The target, a DUF503 domain-containing protein from Chloroflexota (possibly a single domain of it): MIVRVSKITLILPSRSLKEKRGILKSVIDRISNRFRVSIAEVEGNDMPDIGVLGLAVVSTKSRHAESVLNKSIMFLENSRPDVEVSSIQSETVSGF

The starting antibody Fv, with each chain numbered sequentially: VH: EVQLQESGAELVRPGTSVKMSCKAAGYNFTNYIMGWVKQRPGHGLEWIGDIRPLLGKTNYNEKFKGKATLTADTSSSTAYMQLSSLTSEDSALYYCARYNERYYFAIQYWGQGTLVTVSA VL: DIVMTQSPASLSASVGETVTITCRASENIGERLTWYQQKQGKSPQLLVYNANNLAEGVPSRFSGSGSGTQFSLKINSLQPEDFGSYYCQHRYNKKDTFGTGTKLEIK

This is the structural model for those sequences.
């Protein structure tokens, strides 16, 4: 069993924490509706313009899991030009 | 510590191409975008574009589309820029640059620069 | 596209003086402005991010301020190592723009 995980840092156009939560909810819903990935906000939300999301995919094939996560991230940036991914931290976990 | 090591100076003829490199060390190369910046004497700093090595995704300044081609080799932690159809206006110092994730895409680390001289 | 105009284009000052360099954005950019210092013969270095935050290791004699379209970099009590060029920068919608630059020379 392979699990591919990514932690992504987002630069958001939001100027308040309320606006940030709305943008992040929209991003999470759009990705989860289109891709079979687990996605959530995984780190602090003290800054109104920075979001941190975690993504995970379970698969038997590492390349398939990578493709799904990479496509999810590209979809995000293409569908929301006002959101930018500043970093992508990824790891494949095996031995489950 | 983060280090960006660029390839050496290039003396090239008009109409040719040149490919320069930026080898990254001290961080996970695939985690961050790598930018490229041009500096001509008297013209300040000019953003050329950037690449996300993990995805191969590029963004270009419209002025440099067709001029610059950005690629990355994740196995060697090296970013590349190719300049095509060189003219005297391409004579410049070229920096690779690593952005910071927390500082609104501020550039935290700069290479030492690759000097390109285009001479007839 | 956003245009970033710096003024003055150059200035001369003596060690110990206080100087202010400005950057004007052609439209409202909030507080998303970065300042770089470039000493002669060296690569640029990050000074200030998000308009008013000093980068690590930057002396407290530097300060950034402003929002919207008007931004300033202030250097108190100039030191010999402060002479060089200064650039503002803004990134929006996956595009960077640098300011026109300000050269700070010794008088």
């Amino acid at each position: 069993m392979i699990v591919r995980v990514s932690k992504i840092t987002l630069i958001l156009p939001s100027r308040s924490l309320k606006e940030k939560r709305g943008i992040l909810k929209s991003v999470i819903d759009r990705i989860s509706n289109r891709f079979r990935v687990s996605i959530a906000e995984v780190e602090g939300n003290d800054m109104p313009d920075i979001g941190v999301l975690g993504l995970a995919v379970v698969s038997t094939k590492s390349r398939h899991a990578e493709s799904v996560l990479n496509k999810s991230i590209m979809f995000l940036e293409n569908s929301r030009p006002d959101v930018e991914v500043s970093s992508i931290q990824s790891e494949t976990v095996s031995g489950f | 510590e983060v280090q960006l090591q660029e390839s050496g100076a290039e003396l090239v003829r008009p109409g040719t191409s040149v490919k320069m490199s930026c080898k990254a060390a001290g961080y996970n190369f695939t985690n961050y975008i790598m930018g490229w910046v041009k500096q001509r004497p008297g013209h300040g700093l000019e953003w050329i574009g950037d690449i996300r090595p993990l995805l191969g995704k590029t963004n270009y300044n419209e002025k440099f589309k067709g001029k610059a081609t950005l690629t990355a080799d994740t196995s060697s932690s090296t970013a590349y820029m190719q300049l095509s159809s060189l003219t005297s206006e391409d004579s410049a110092l070229y920096y690779c640059a690593r952005y910071n994730e927390r500082y609104y895409f501020a550039i935290q680390y700069w290479g030492q620069g690759t000097l390109v001289t285009v001479s007839a | 596209d956003i245009v970033m105009t710096q003024s003055p284009a150059s200035l001369s000052a003596s060690v110990g003086e206080t100087v202010t360099i400005t950057c004007r954005a052609s439209e409202n950019i909030g507080e998303r402005l970065t300042w770089y210092q470039q000493k002669q013969g060296k690569s640029p270095q990050l000074l200030v991010y998000n308009a008013n935050n000093l980068a690590e290791g930057v002396p407290s004699r530097f300060s950034g301020s402003g929002s919207g379209t008007q931004f300033s970099l202030k250097i108190n009590s100039l030191q010999p190592e402060d002479f060089g060029s200064y650039y503002c920068q803004h990134r929006y919608n996956k595009k960077d723009t640098f300011g026109t630059g300000t050269k700070l020379e010794i008088k």

The site centred on a target strand running from Glu84 to Ser90. A helix carrying Asn70, Met74 and Glu77 lay to one side, and Thr9, Ile11 and the loops around Pro13 and Asp49 to the other. Binder residues are marked heavy or light, and all others belong to the target. Every structure and binding outcome here was predicted by computer, and none was measured.

The first variant put lysine in place of heavy Asn31, which packed on Ile88 and Gln89 and made a backbone hydrogen bond with Ile88. The binder's predicted hold on the target was stronger, and this variant became the baseline. Lysine kept the backbone bond and lay against Ser87 and Ile88, while heavy Glu101 gained a hydrogen bond to Thr9. The longer side chain may have seated the binder better along the strand.

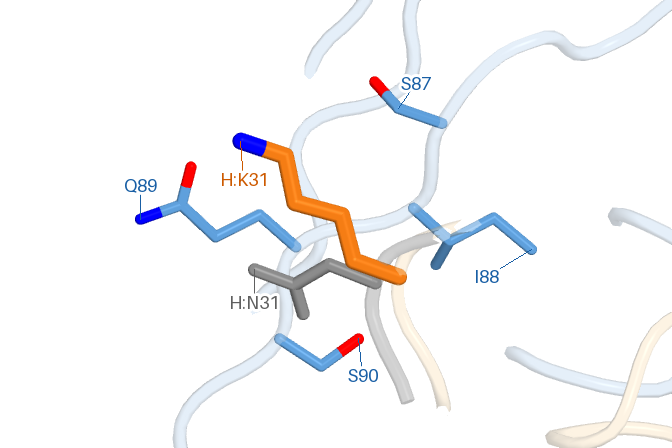
Lysine in place of heavy Asn31 near Ser87, Ile88 and Gln89, with the old side chain gray, the new one orange and target residues blue. Throughout, dashed lines are the polar contacts of just the one model drawn; the text follows the consensus of the predictions, so the two can differ.

Tyrosine then went in place of both heavy Arg52 and heavy Leu55. The arginine had formed a salt bridge with Glu77, bonded to the Val85 backbone and packed on Val85 and Ile88, while the leucine rested on Asn70 and Met74. The pair weakened predicted binding severely, and no reliable pose emerged. Lost charge pairing or crowding by the rings could have been responsible.

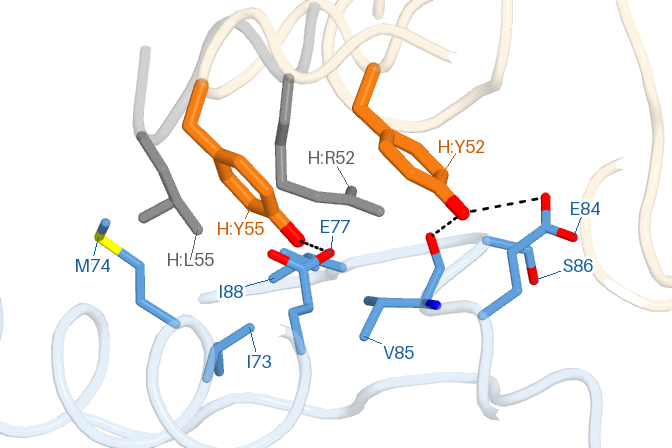
Tyrosines in place of heavy Arg52 and Leu55, near Met74, Glu77, Val85 and Ile88.

Next came arginine in place of light Gly30, which had no consistent target contact. In modelled binding, this variant was improved, and it became the baseline. Arginine hydrogen-bonded to the Pro13 backbone and packed on Arg15. Reaching this loop apparently outweighed both the nearby like charge and the loss of light Lys94's bonds to the Pro81 and Val83 backbones.

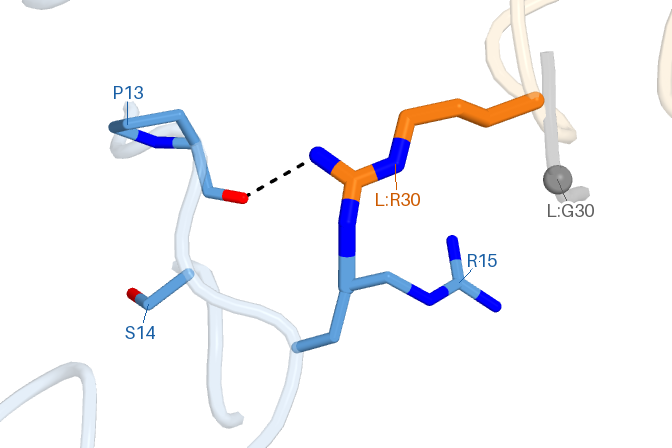
Arginine in place of light Gly30, beside Pro13, Ser14 and Arg15.

One variant combined serine in place of heavy Tyr32, which grazed Ser86, with glutamate in place of light Arg30, the new contact to Pro13 and Arg15. Its predicted affinity trailed the baseline's by far. Serine stayed marginal, and glutamate formed a salt bridge with Arg15 but gave up the Pro13 bond. Heavy Glu101 also lost its bonds to Thr9 and Ser87. Whichever swap did the harm, a complementary charge did not rescue the pair.

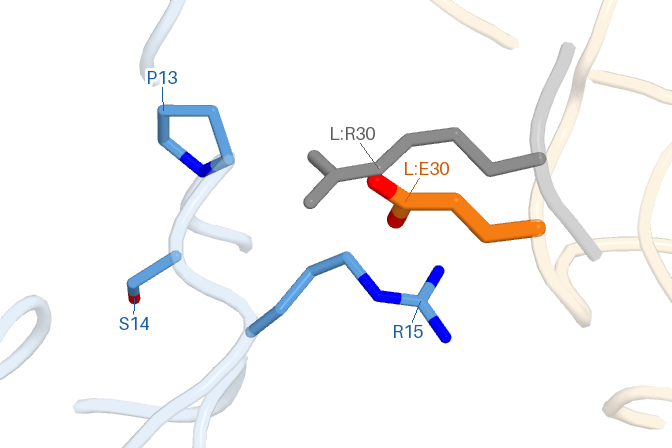
Glutamate in place of light Arg30, beside Pro13, Ser14 and Arg15.

Proline in place of heavy Leu54 was paired with phenylalanine in place of heavy Leu55. The leucines had packed on Ile88 and Asn70, respectively. Under these swaps, computed affinity went down sharply and the pose became uncertain. Proline may have distorted the loop, or the ring may have fitted poorly against the helix.

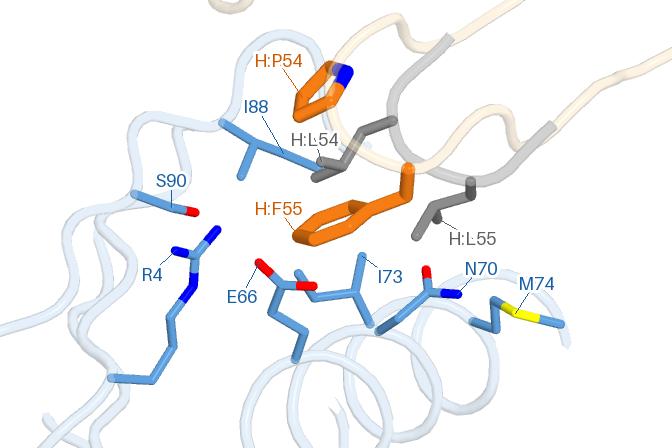
Proline and phenylalanine in place of heavy Leu54 and Leu55, near Asn70, Met74 and Ile88.

Glutamate was tried alone in place of heavy Tyr32, with its light touch on Ser86. The binder's modelled grip was weaker. Glutamate only brushed Ser86 and Ser87, and heavy Glu101 lost contact with Thr9. Since both variants lacking this tyrosine disturbed Glu101, the ring may have helped position that residue's loop.

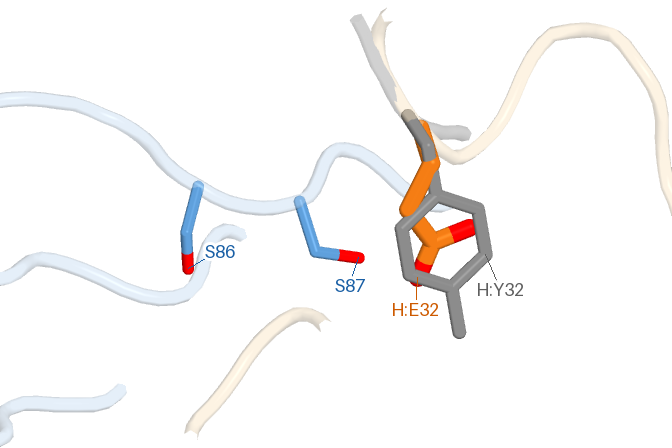
Glutamate in place of heavy Tyr32, near Ser86 and Ser87.

Phenylalanine in place of light Arg91 changed a residue that packed on Glu84 and formed a salt bridge with it. The predicted effect was to weaken binding greatly, leaving no dependable pose. A nonpolar ring probably left the Glu84 carboxylate without a partner.

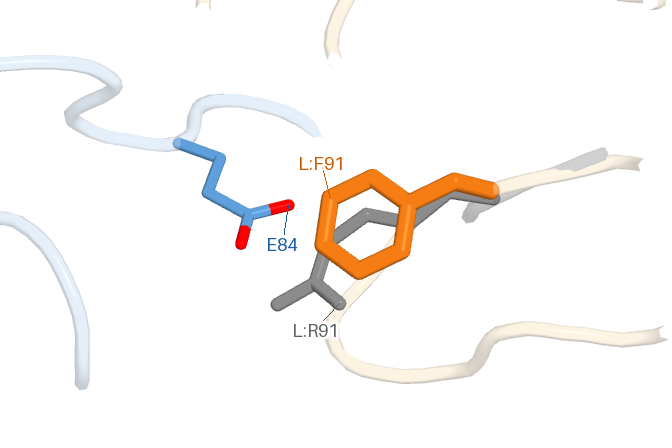
Phenylalanine in place of light Arg91, laid onto the earlier pose beside Glu84.

Histidine went in place of heavy Leu55, which touched Asn70, and of heavy Arg102, which paired with Glu43 and packed on Met47 and Ile50. Modelled binding was badly impaired, with no trustworthy pose. Histidine is shorter than arginine and mostly neutral, so it may have failed to engage Glu43, though the swap at 55 could equally have been the cause.

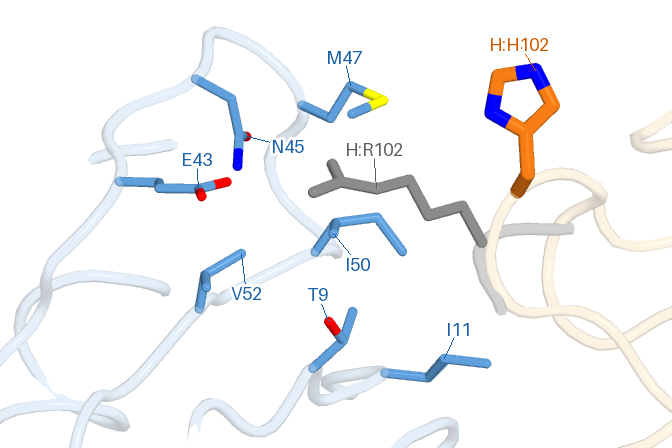
Histidine in place of heavy Arg102, near Glu43, Met47 and Ile50.

Another variant had glutamine in place of light Arg32, then hydrogen-bonded to the Leu12 backbone. The affinity predicted for it fell far short of the baseline's. Glutamine bonded to Asp49 instead, and light Arg30 gained a salt bridge there, but heavy Arg102 and heavy Tyr104 lost their packing on Ile50 and Ile11. Arginine's reach to Leu12 may have kept this side of the interface aligned.

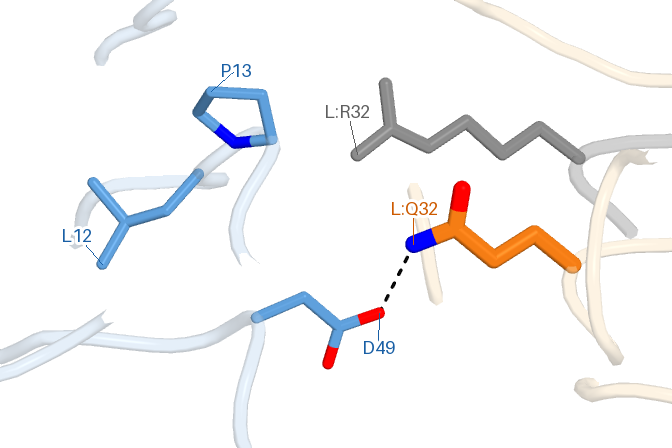
Glutamine in place of light Arg32, near Leu12, Pro13 and Asp49.

Isoleucine was put in place of heavy Thr30, which scarcely met Ile88. Predicted affinity dropped steeply. Isoleucine made no closer contact, yet heavy Glu101 lost its backbone bond to Ser86 and its packing on Ser87. The contacts at position 30 itself did not explain so large an effect.

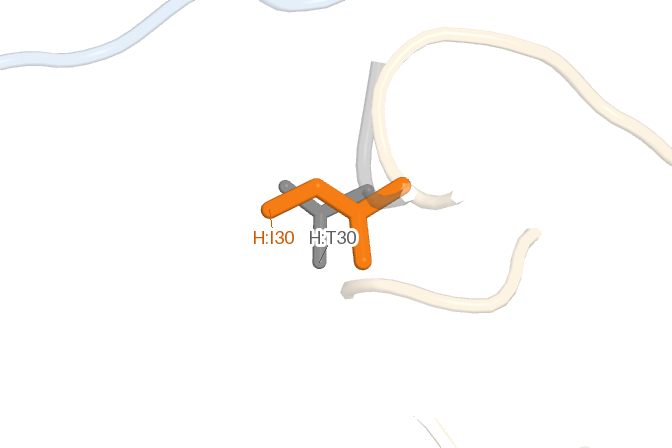
Isoleucine in place of heavy Thr30, with no target residue close enough to draw.

Isoleucine also went in place of light Asn93, at the fringe of Pro81. In this variant, the computed hold was weaker. The new side chain packed on Ile11, Leu12, Pro13, Asp82 and Val83, but heavy Arg52 lost its salt bridge to Glu77 and heavy Glu101 its bonds to Thr9 and Ser86. The extra packing seemingly shifted the binder away from more useful polar contacts.

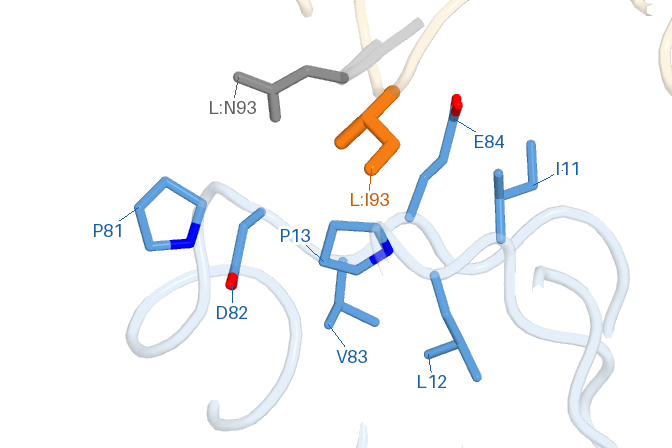
Isoleucine in place of light Asn93 near Ile11, Pro13, Asp82 and Val83, with the old binder laid onto the new pose.

Phenylalanine in place of heavy Leu54 enlarged a residue that lay on Ile88. The swap was predicted to weaken binding substantially. The ring touched Asn70 as well as Ile88, but heavy Glu101 lost contacts with Ser86 and Ser87, and heavy Arg102 its salt bridge to Glu43. Added bulk may have levered the binder off the strand.

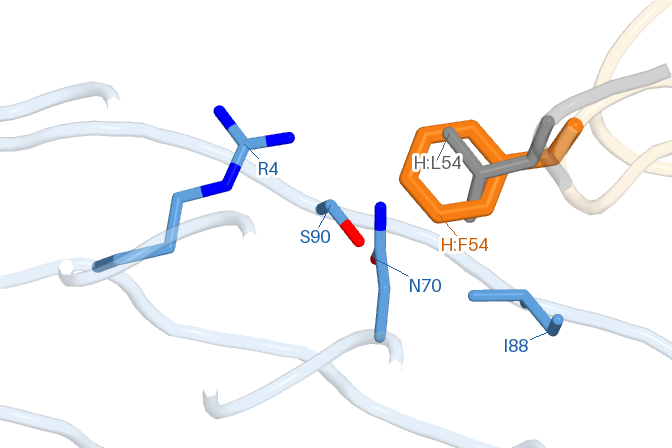
Phenylalanine in place of heavy Leu54, near Asn70 and Ile88.

Histidine was then tried in place of light Arg91, the partner of Glu84. Predicted binding was heavily impaired, and no pose could be assigned with confidence. With both a polar and a nonpolar ring faring badly, Glu84 appeared to need arginine's length, its charge or both.

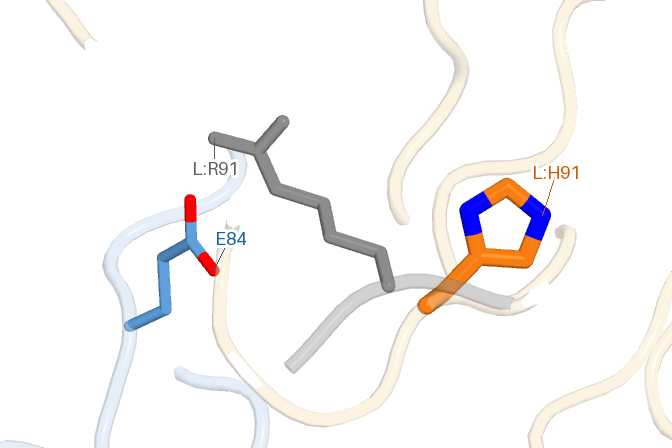
Histidine in place of light Arg91, laid onto the earlier pose beside Glu84.

Leucine went in place of both heavy Arg52 and heavy Arg102, which formed salt bridges with Glu77 and Glu43. The expected affinity trailed the baseline's. The leucines retained packing on Ile88 and Ile50, respectively, but both bridges and the Val85 backbone bond were gone. That remaining packing may explain why the loss was milder than in the variants carrying rings at these positions, although those also changed heavy Leu55.

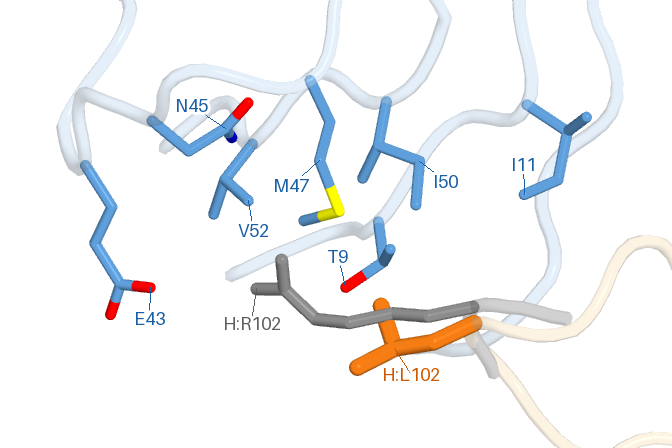
Leucine in place of heavy Arg102, near Glu43, Met47 and Ile50.

Asparagine in place of light Arg32 revisited the contact with the Leu12 backbone. Modelled affinity went down by a wide margin. Asparagine hardly reached Asp49, and heavy Glu101 lost its bonds to Thr9 and Ser86. As with glutamine, a shorter, neutral side chain seemed unable to anchor this loop.

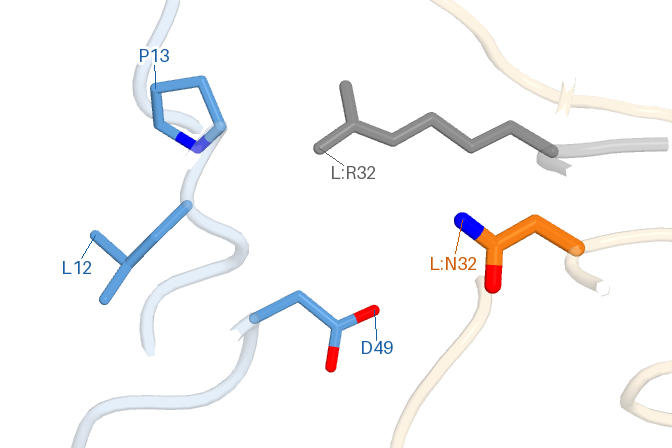
Asparagine in place of light Arg32, near Leu12, Pro13 and Asp49.

Glycine in place of heavy Asn100, which skimmed Ser86, came with lysine in place of light Glu31, which formed a salt bridge with Arg15. The predicted hold was stronger, and this variant became the baseline. Neither new residue made a firm contact, but heavy Lys57 gained packing on Met74 and heavy Tyr104 on Ile50. Glycine may have let its loop settle, or lysine may have suited the site's many acidic residues. The two effects could not be separated.

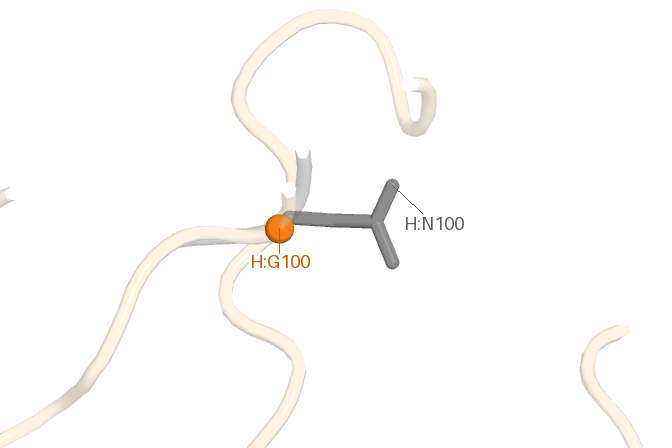
Glycine in place of heavy Asn100, with no target residue close enough to draw.

Asparagine in place of heavy Lys31, which contacted Ser87 and the Ile88 backbone, was combined with serine in place of heavy Phe105, which packed on Ile11, Glu84 and Ser86. Together they greatly weakened computed binding. Asparagine bonded to Ile88 and packed on Gln89, but serine only grazed Ile11 and Glu84, and heavy Tyr104 lost contact with Ile11. Removing the ring probably left a gap, though the reversal at 31 may also have contributed.

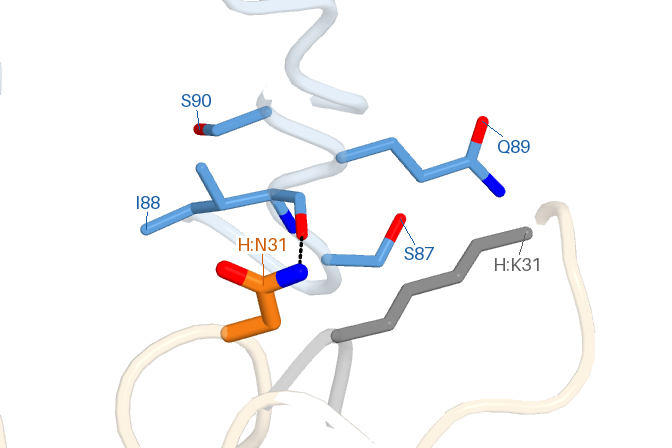
Asparagine in place of heavy Lys31, near Ser87, Ile88 and Gln89.

The best design carried heavy Lys31, heavy Gly100, light Arg30 and light Lys31. Its modelled interface was confident, and its predicted binding was far better than the starting design's. Its sequence: VH: EVQLQESGAELVRPGTSVKMSCKAAGYNFTKYIMGWVKQRPGHGLEWIGDIRPLLGKTNYNEKFKGKATLTADTSSSTAYMQLSSLTSEDSALYYCARYGERYYFAIQYWGQGTLVTVSA VL: DIVMTQSPASLSASVGETVTITCRASENIRKRLTWYQQKQGKSPQLLVYNANNLAEGVPSRFSGSGSGTQFSLKINSLQPEDFGSYYCQHRYNKKDTFGTGTKLEIK

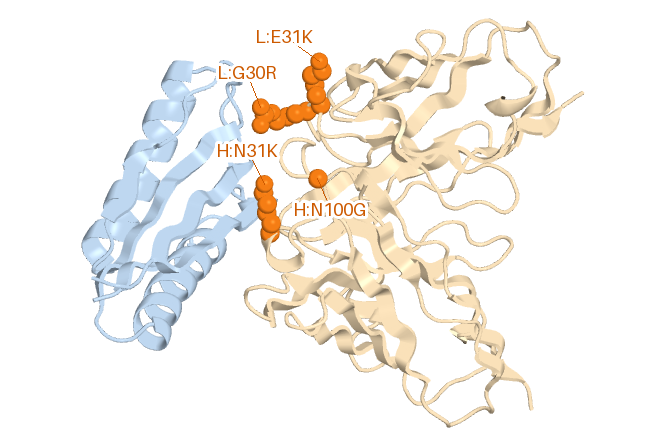
The final complex, with the target pale blue, the binder pale orange and side chains that differ from the start as orange spheres.

The predictions favored long, positive side chains around this site. The clearest cases were light Arg91 against Glu84, light Arg32 reaching the Leu12 backbone and Asp49, light Arg30 at the Pro13 backbone, and heavy Lys31 along Ser87 and Ile88. Heavy Arg52 and Arg102, facing Glu77 and Glu43, also looked worth keeping, though neither was changed alone. Between the charges, the favored design had leucines at heavy 54 and 55 and aromatic rings at heavy 104 and 105 over Ile11. Heavy Glu101 was never swapped, but its bonds to Thr9, Ser86 and Ser87 often broke in weaker variants.

The predictions argued against shortening the anchoring arginines, adding bulk at heavy 54, and replacing heavy Thr30 or Tyr32 merely because they touched little. New contacts, including salt bridges, generally did not pay when the binder lost its grip on the central strand.